# Mutating an antibody Fv against T cell receptor alpha variable 36/delta variable 7

The target is T cell receptor alpha variable 36/delta variable 7.

Target sequence: MMKCPQALLAIFWLLLSWVSSEDKVVQSPLSLVVHEGDTVTLNCSYEVTNFRSLLWYKQEKKAPTFLFMLTSSGIEKKSGRLSSILDKKELFSILNITATQTGDSAIYLCAVE

Starting Fv, numbered sequentially along each chain: VH: QVQLKESGPGLVAPSQSLSITCTVSGFSLTVPRDNWVRQPPGKGLEWLGMINYKGDTSYNSALKSRLSISKDNSKSQVFLKMNSLHTDDTARYYCARIRHEALLYWGQGTTLTVSS VL: DIQMTQSPASLSASVGETVTITCRASGNVYNRLAWYQQKQGKSPQLLVYYASALADGVPSRFSGSGSGTQYSLKINSLQPEDFGSYYCQHNYNSPKTFGGGTKLEIK

In silico complex, binder last:
């Protein structure tokens, strides 16, 4: 087994924004270790009935930094090496990070309104 | 746990329509997203379509002109309708429900034979 | 539409051997890839979701891997109950296509 020279640790949390007791947001994977240069895919699946928007945040220290807000299916939003898409029929969003760097090590949070 | 059971006509003549009912029972921890899959004898699985909790549908591109998926939440039922049947539509038809973003719960399937 | 090319189409192996089945997607499916086992006359059963997560009750001799467009299912130390058919499926977008299947037979 070869050791990974760089590690990207993505810790996610189940975030319940404004939801009923039956609504859920599930992120996957729970954690991830990658090499620099890899492409990382983070998934957020949601089970809410009154969906308005899905938001991605990056948290390195205290306060989360906003990344994307998605409201429409099939439209890819892109910002540098990050991209995201929403599927409202299948109830998920993807956050994709290409050419990963050590600065990408963070907690990535998904919230649904 | 969630249980699914398909019921359908068994034997249908070509050019007629198929109607299959999936009855869902048992406790569910997920918002319903139900799929239809078929398998011709001795062949692989073919995804047919899906319906989500709001009633939004999507279909296999090659078959979409002949397919209709609907549901009745009060009866916990999902329906598959296929028009203009061909002998190539002979298959076992399954309904399945998503969990873990994959088809975890499957019915037993019901066999449709299209024969004159 | 994303097509799934699964290989091999058939495979003969002995109990105790290790086998690998592959699926190639014609476009990125972002690890939204599942593997199913189907024994003759039975409904498919989920083995792996999210490319590498094992479904409940699946023995640890099964493992999934891959990313992007290339995915694999590995079965270590085959047991008699592992013979049957295997299918991959993506669930990234519609249509949610299956691979063509792999029939795993005892040698």
């Amino acid at each position: 087994m070869m050791k990974c020279p760089q590690a990207l640790l993505a810790i996610f949390w189940l975030l319940l924004s404004w939801v009923s007791s039956e609504d859920k947001v599930v992120q996957s994977p729970l954690s991830l270790v990658v090499h620099e240069g890899d492409t990382v895919t983070l998934n957020c699946s949601y089970e809410v009935t009154n969906f308005r928007s899905l938001l991605w945040y990056k948290q390195e220290k205290k306060a989360p930094t906003f990344l994307f807000m998605l409201t429409s299916s099939g439209i890819e939003k892109k910002s540098g090496r990050l991209s995201s898409i929403l599927d409202k029929k299948e109830l998920f969003s993807i956050l994709n990070i290409t050419a990963t760097q050590t600065g990408d090590s963070a907690i990535y949070l998904c919230a649904v309104e | 746990q969630v249980q699914l059971k398909e019921s359908g006509p068994g034997l249908v003549a070509p050019s007629q329509s198929l109607s299959i009912t999936c009855t869902v029972s048992g406790f569910s921890l997920t918002v319903p997203r139900d799929n239809w899959v078929r398998q011709p004898p001795g062949k692989g699985l073919e995804w047919l379509g899906m319906i989500n909790y709001k009633g939004d549908t999507s279909y296999n591109s090659a078959l979409k002109s002949r397919l209709s998926i609907s549901k009745d939440n009060s009866k916990s039922q999902v329906f598959l309708k296929m028009n203009s049947l061909h002998t190539d539509d002979t298959a076992r038809y399954y309904c399945a429900r998503i969990r873990h973003e994959a088809l975890l719960y499957w019915g037993q399937g019901t066999t449709l034979t299209v024969s004159s | 539409d994303i097509q799934m090319t699964q290989s091999p189409a058939s495979l003969s192996a002995s109990v105790g051997e290790t086998v690998t089945i592959t699926c190639r997607a014609s476009g990125n499916v972002y690890n939204r890839l599942a593997w199913y086992q189907q024994k003759q006359g039975k409904s498919p059963q989920l083995l792996v979701y999210y490319a590498s997560a094992l479904a409940d009750g699946v023995p640890s001799r099964f493992s999934g891997s891959g990313s992007g467009t290339q995915y694999s299912l590995k079965i270590n130390s085959l047991q008699p109950e592992d013979f049957g058919s295997y299918y991959c499926q993506h669930n990234y977008n519609s249509p949610k296509t299956f691979g063509g299947g792999t029939k795993l037979e005892i040698k």

All structures and binding changes here are computed, not measured.

## Step 1: VL Asn93Ser

The binder is altered by VL Asn93Ser, and its predicted grip stays about as it was. Neither side chain at this CDR-L3 position keeps a contact with the target, so shortening it probably costs little. The starting design remains the incumbent.

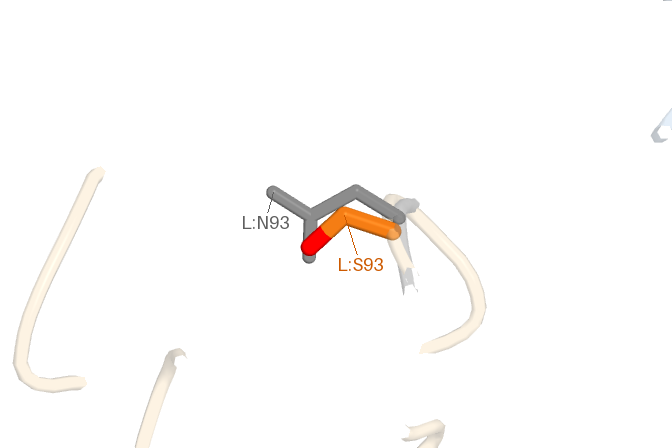
VL Asn93Ser, with the old side chain gray and the new one orange; target residues, blue in other close-ups, are too distant to draw. The close-ups each come from a single predicted structure, whose polar contacts are dashed; the text counts only contacts that most of the models share.

## Step 2: VH Leu29Tyr, Arg33Met, Tyr53Arg and VL Asn91Gln

The binder is changed by VH Leu29Tyr, Arg33Met and Tyr53Arg with VL Asn91Gln. Predicted binding is impaired, and the set is dropped.

In the incumbent, VH Arg33 holds target Glu90 through a salt bridge and a hydrogen bond to its backbone. VH Tyr53 hydrogen-bonds to the backbone of target Val48 and rests against Thr49 and Leu91. The other two positions only graze the target, so replacing Arg33 and Tyr53 is the likelier cost, though the variant cannot be placed reliably.

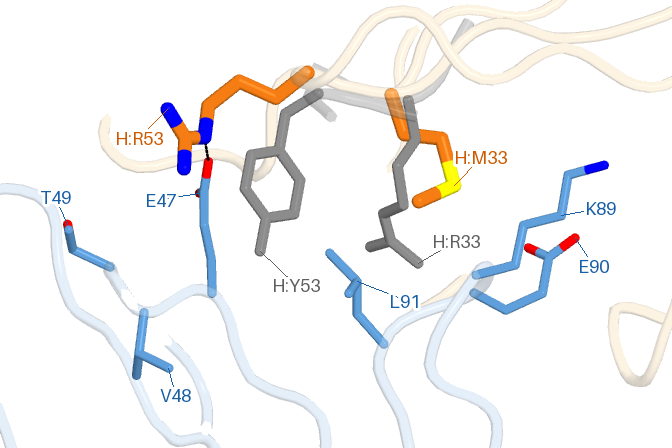
VH Tyr53Arg and Arg33Met beside target Glu47, Val48, Thr49, Lys89, Glu90 and Leu91.

## Step 3: VH His100Phe

For VH His100Phe, we'd expect stronger binding than the incumbent's. Histidine at this CDR-H3 position has no lasting partner, whereas phenylalanine lies against Val26 on a target strand. VH Val31 also gains target Leu91.

Covering these nonpolar side chains plausibly outweighs two losses: the VH Tyr53 hydrogen bond to target Val48 and the packing of VL Lys96 against target Glu90. The mutation is kept.

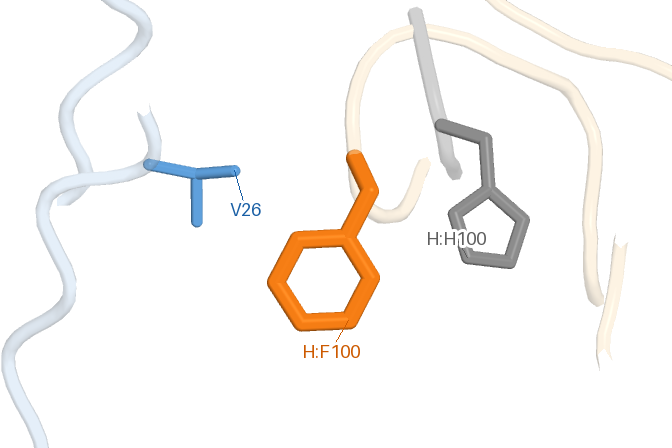
VH His100Phe beside target Val26.

## Step 4: VL Ser52Lys

Predicted binding change for VL Ser52Lys: a large decrease. This CDR-L2 serine has no stable target contact, and the variant yields no trustworthy complex. A long, charged side chain may be hard to accommodate here, but the contacts do not explain the result. Serine stays.

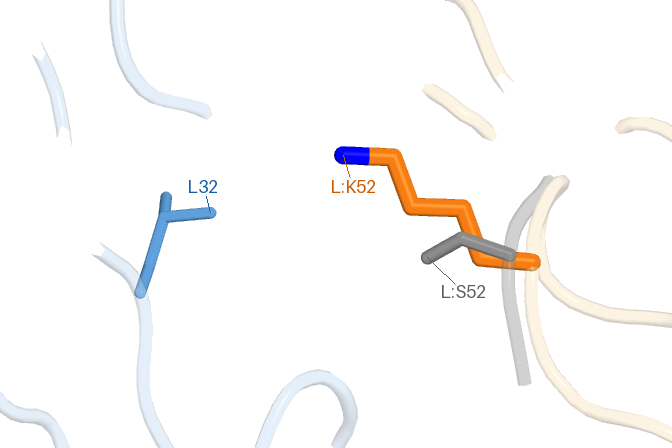
VL Ser52Lys near target Leu32.

## Step 5: VH Thr30Ser, Met50Lys and VL Tyr30Asn, Ser94Val

Computed against the incumbent, VH Thr30Ser and Met50Lys with VL Tyr30Asn and Ser94Val are strongly negative for binding, and are discarded.

VH Met50 lies against target Lys89, where another lysine could be repelled. VL Tyr30 covers target Thr41 and Ile94, which a small, polar asparagine would probably cover less well. The other two sites make only glancing contact. With no reliable structure for the variant, both explanations remain tentative.

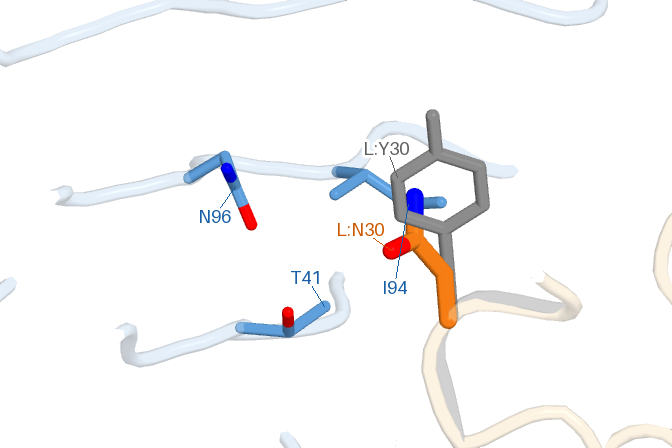
VL Tyr30Asn, laid onto the earlier design's pose, with target Thr41, Ile94 and Asn96.

## Step 6: VL Ala55Glu

With VL Ala55Glu, modelled engagement with the target likely fades. Neither residue holds a target contact, so the effect seems indirect. In CDR-H2, VH Asn52 and Asp56 lose target Lys89, and VH Tyr53 loses target Leu91. New contacts from VH Val31 and Phe100 around target Lys24 and Glu47 apparently do not compensate. Alanine stays.

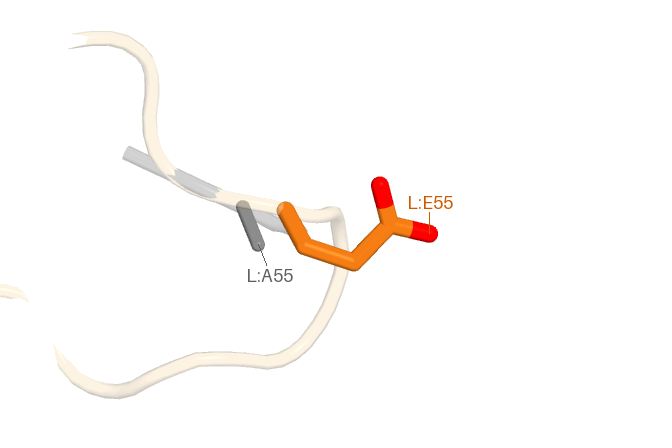
VL Ala55Glu, with no target residue near enough to draw.

## Step 7: VH Glu101Gly

VH Glu101Gly tightens the binder's predicted grip. Glycine gives up the glutamate's hydrogen bond and packing with target Ser45, but neighbouring VH Phe100 now spreads over target Lys24, Ser45 and Tyr46.

Removing the side chain may give the ring room, or give the loop freedom to settle. VH Asn52 and Asp56 lose target Lys89, and VH Tyr53 eases off target Thr49, evidently an affordable price. The variant becomes the incumbent.

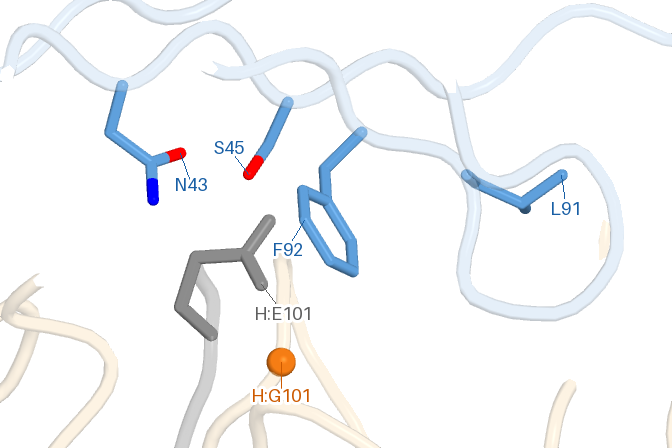
VH Glu101Gly with target Asn43, Ser45, Leu91 and Phe92.

## Step 8: VH Phe100Ile

The binder is changed by VH Phe100Ile, and what follows is a predicted impairment. Phenylalanine contacts target Lys24, Val26, Ser45, Tyr46 and Glu47, and its backbone hydrogen-bonds to Glu47. Isoleucine sustains none of this, while VH Thr30 loses target Thr49 and VL Tyr30 loses target Thr41. A flat ring seems to fit this patch better than a branched hydrophobic side chain. Phenylalanine stays.

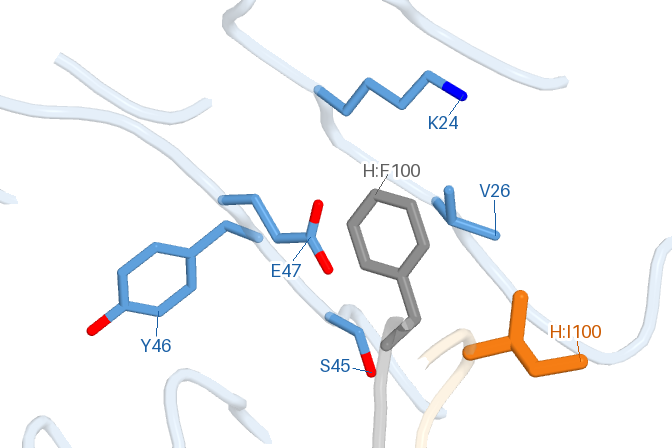
VH Phe100Ile with target Lys24, Val26, Ser45, Tyr46 and Glu47.

## Step 9: VL Asn93Ser

For VL Asn93Ser on the updated background, we'd expect binding on par with the incumbent's. Asparagine only brushes target Glu90 and serine has no regular partner, so little is at stake. The incumbent stands.

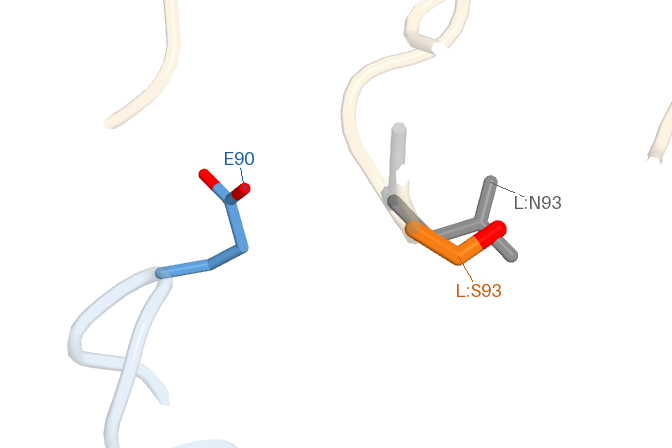
VL Asn93Ser near target Glu90.

## Step 10: VH Leu29Pro

Predicted binding change for VH Leu29Pro: essentially none. This CDR-H1 position trades a faint contact with target Glu47 for one with Lys24.

Nearby changes appear to cancel. VH Thr30 shifts from target Thr49 to Glu47, the VH Val31 backbone bonds to Glu47, and VH Tyr53 regains Thr49. VH Arg99 loses its salt bridge to target Glu47 but also escapes the like charge of target Lys24. The mutation is not adopted here.

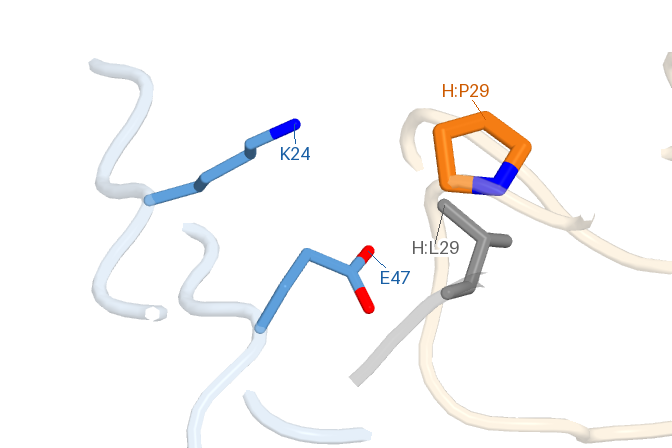
VH Leu29Pro near target Lys24 and Glu47.

## Step 11: VH Thr30Ile, Phe100Leu and VL Arg32Tyr, Asn93Asp

VH Thr30Ile and Phe100Leu with VL Arg32Tyr and Asn93Asp compute as strongly negative for binding, so the incumbent holds.

The set removes the VH Phe100 ring, the VH Thr30 hydroxyl near its hydrogen-bond partner, target Glu22, and the VL Arg32 side chain, which bonds to target Asn43 and Ser45. VL Asp93 could also bring a negative charge near target Glu90. No dependable binding mode emerges, and these possible costs cannot be separated.

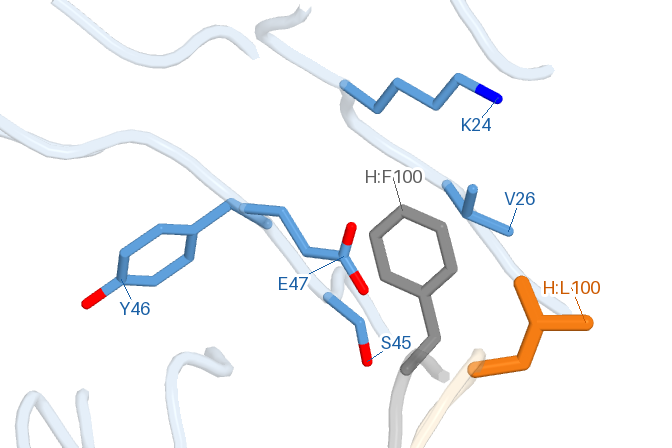
VH Phe100Leu, laid onto the earlier design's pose, with target Lys24, Val26, Ser45, Tyr46 and Glu47.

## Step 12: VH Val31Met, Tyr53Leu, Arg99Trp and VL Ser94Arg

With VH Val31Met, Tyr53Leu and Arg99Trp plus VL Ser94Arg, modelled engagement likely fades sharply. None is kept.

In the incumbent, VH Val31 nestles against target Glu47, Thr49 and Leu91, and VH Arg99 pairs with Glu47. The variant docks differently: VH Met31 and Leu53 take over the patch that VH Phe100 covered, VH Trp99 meets target Ser28, and VL Arg94 forms a salt bridge with target Glu90. These new contacts belong to another arrangement, so they cannot be read as additions to the old interface.

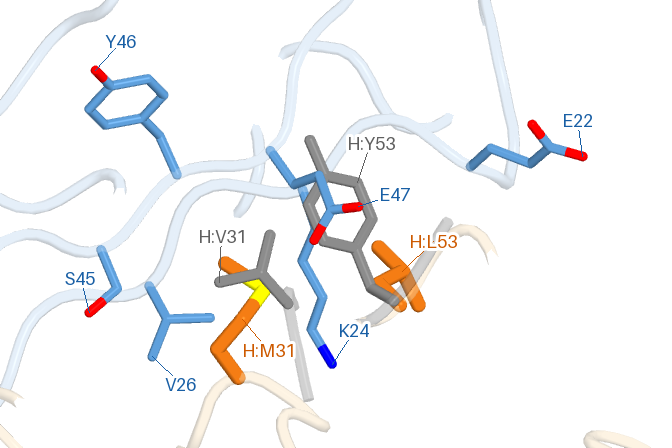
VH Val31Met and Tyr53Leu, with the old binder laid onto the new pose, beside target Glu22, Lys24, Val26, Ser45, Tyr46 and Glu47.

## Step 13: VH Arg33Met, Tyr53Trp, Phe100Pro and VL Ser94Arg

The binder is altered by VH Arg33Met, Tyr53Trp and Phe100Pro with VL Ser94Arg. Its predicted grip is greatly loosened, and the incumbent stays.

The Fv again shifts. VH Pro100 lands on target Ile85, Asp87, Phe92 and Ile94, while VH Trp53 moves to target Val26 and Ser45. VH Met33 touches target Phe92 and lacks arginine's bond to the Glu90 backbone, although VL Arg94 pairs with that glutamate. Losing both VH Arg33 and Phe100 may remove what held the earlier orientation.

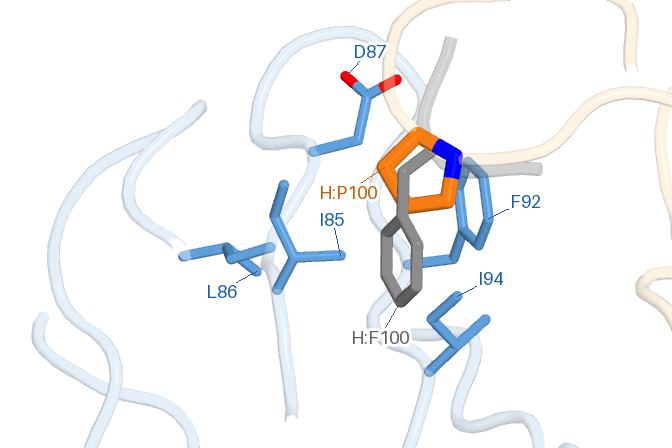
VH Phe100Pro, with the old binder laid onto the new pose, beside target Ile85, Leu86, Asp87, Phe92 and Ile94.

## Step 14: VH Leu29Pro, Asn52Asp, Ile98Tyr and VL Asn91Gln

The binder is changed by VH Leu29Pro, Asn52Asp and Ile98Tyr with VL Asn91Gln. Predicted binding is enhanced, and all four carry forward.

VH Pro29 grazes target Glu47 as leucine did, and VH Asp52 just reaches target Lys89, perhaps adding charge attraction. VH Tyr98 and VL Gln91, like their predecessors, hold no target contact. VH Thr30 gains a hydrogen bond to the target Glu47 backbone but leaves Thr49. VH Phe100 loses its backbone bond to Glu47, and VL Tyr92 loses target Ile85.

These contacts do not clearly explain the gain. Proline alone is neutral in step 10, which suggests that the others contribute, but none can be singled out.

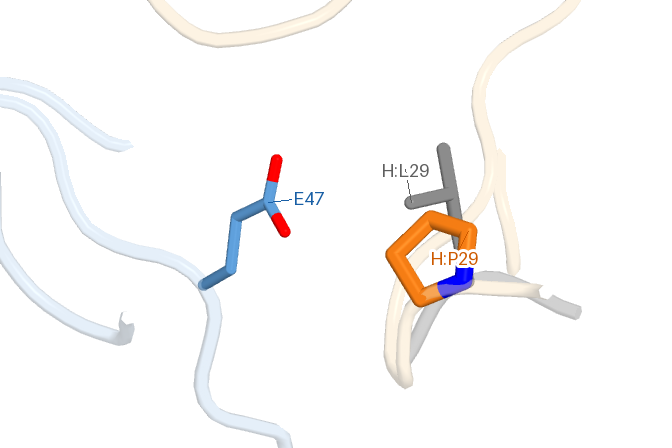
VH Leu29Pro near target Glu47.

## Step 15: VL Asp56Leu

For VL Asp56Leu, we'd expect binding to match the new incumbent's. Neither residue engages the target consistently, so leucine probably has nothing to bury against. VH Thr30 gains a bond to the target Glu22 backbone and VH Arg33 a salt bridge with target Glu47, without net benefit. Aspartate stays.

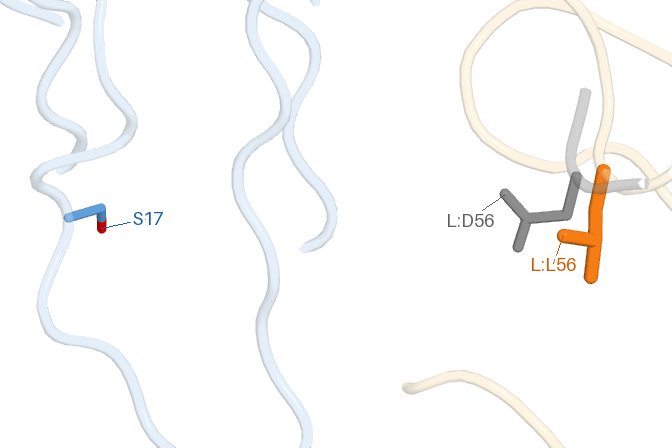
VL Asp56Leu near target Ser17.

## Step 16: VH Pro29Ala, Asp56Asn and VL Asn31Ala, Asp56Thr

Predicted binding change for VH Pro29Ala and Asp56Asn with VL Asn31Ala and Asp56Thr: none to speak of. Faint contacts with target Glu47, Lys89 and Asn43 disappear, as does the VH Thr30 bond to the Glu47 backbone, while VL Thr56 picks up target Trp18. These sites seem peripheral enough for the changes to balance. The incumbent stands.

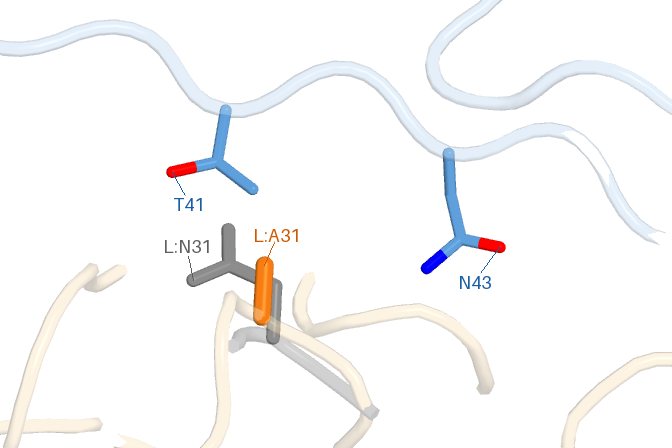
VL Asn31Ala near target Thr41 and Asn43.

## Step 17: VH Arg99Asp

Computed against the incumbent, VH Arg99Asp is negative for binding. Arginine lies along target Glu47 and forms a salt bridge with it. Aspartate, shorter and of the same charge as Glu47, keeps no contact, which probably explains the decline.

VH Val31 and Arg33 also lose target Leu91. Rearranged CDR-H1 contacts with target Glu47 and a salt bridge from VH Arg33 to target Glu90 do not appear to make up for it. Arginine stays.

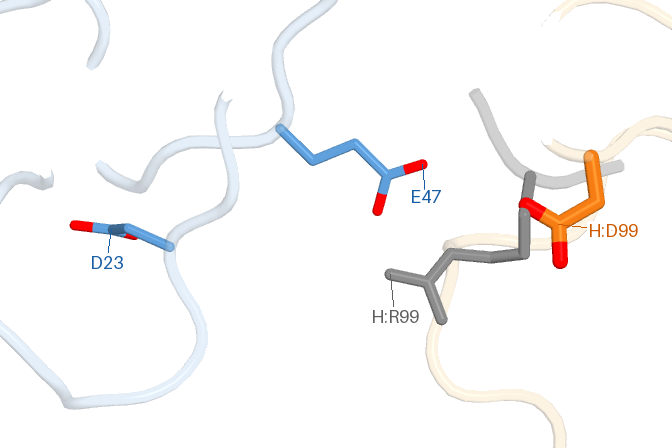
VH Arg99Asp with target Asp23 and Glu47.

## Step 18: VL Lys96His

With VL Lys96His, modelled engagement likely remains steady. A hydrogen bond replaces the salt bridge to target Glu90, and VL Ser94 adds another to the same residue. VH Thr30 also gains bonds to target Glu22 and Asp23. Together these may offset the lost charge pair. The incumbent is retained.

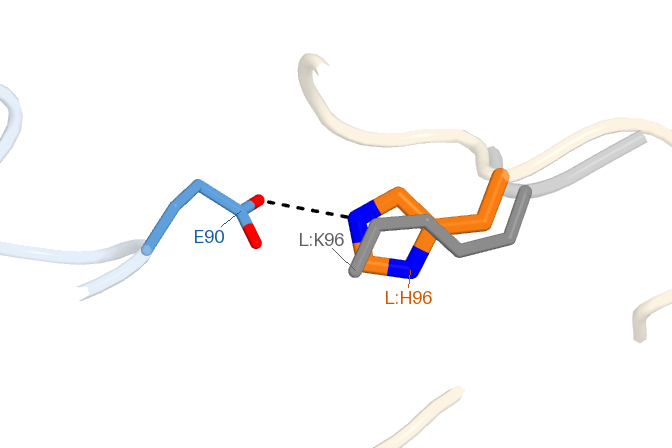
VL Lys96His beside target Glu90.

## The resulting design

The best design carries VH Leu29Pro, Asn52Asp, Ile98Tyr, His100Phe and Glu101Gly with VL Asn91Gln. It is predicted to bind far better than the starting Fv, and its interface is modelled with confidence.

Final sequence: VH: QVQLKESGPGLVAPSQSLSITCTVSGFSPTVPRDNWVRQPPGKGLEWLGMIDYKGDTSYNSALKSRLSISKDNSKSQVFLKMNSLHTDDTARYYCARYRFGALLYWGQGTTLTVSS VL: DIQMTQSPASLSASVGETVTITCRASGNVYNRLAWYQQKQGKSPQLLVYYASALADGVPSRFSGSGSGTQYSLKINSLQPEDFGSYYCQHQYNSPKTFGGGTKLEIK

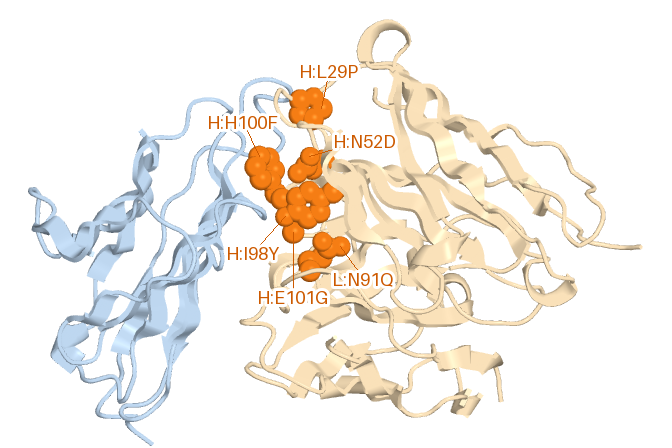
The final complex, with the target pale blue, the binder pale orange and side chains that differ from the start as orange spheres.

## What this target wants from a binder

The predictions favor phenylalanine at VH 100, covering target Lys24, Val26 and Ser45 through Glu47, with glycine beside it at VH 101. They also favor a long, positive side chain at VH 99 to pair with target Glu47. At VL 96, either lysine or a hydrogen-bonding histidine serves target Glu90.

The remaining anchors are supported by the modelled contacts but are never mutated alone. VH Thr30 and Arg33 hydrogen-bond to the target backbone at Glu47 and Glu90, while VH Val31 and Tyr53 supply packing around target Thr49. VL Arg32 and Tyr50 offer polar groups to target Asn43 and Ser45, and the aromatic VL Tyr30 and Tyr92 cover target Ile94 and Phe92.

The predictions disfavor histidine or isoleucine at VH 100, aspartate at VH 99, lysine at VL 52 and glutamate at VL 55, although the last two sites have no evident target partner. They also disfavor replacing several anchors at once, which here leaves the binding mode shifted or uncertain.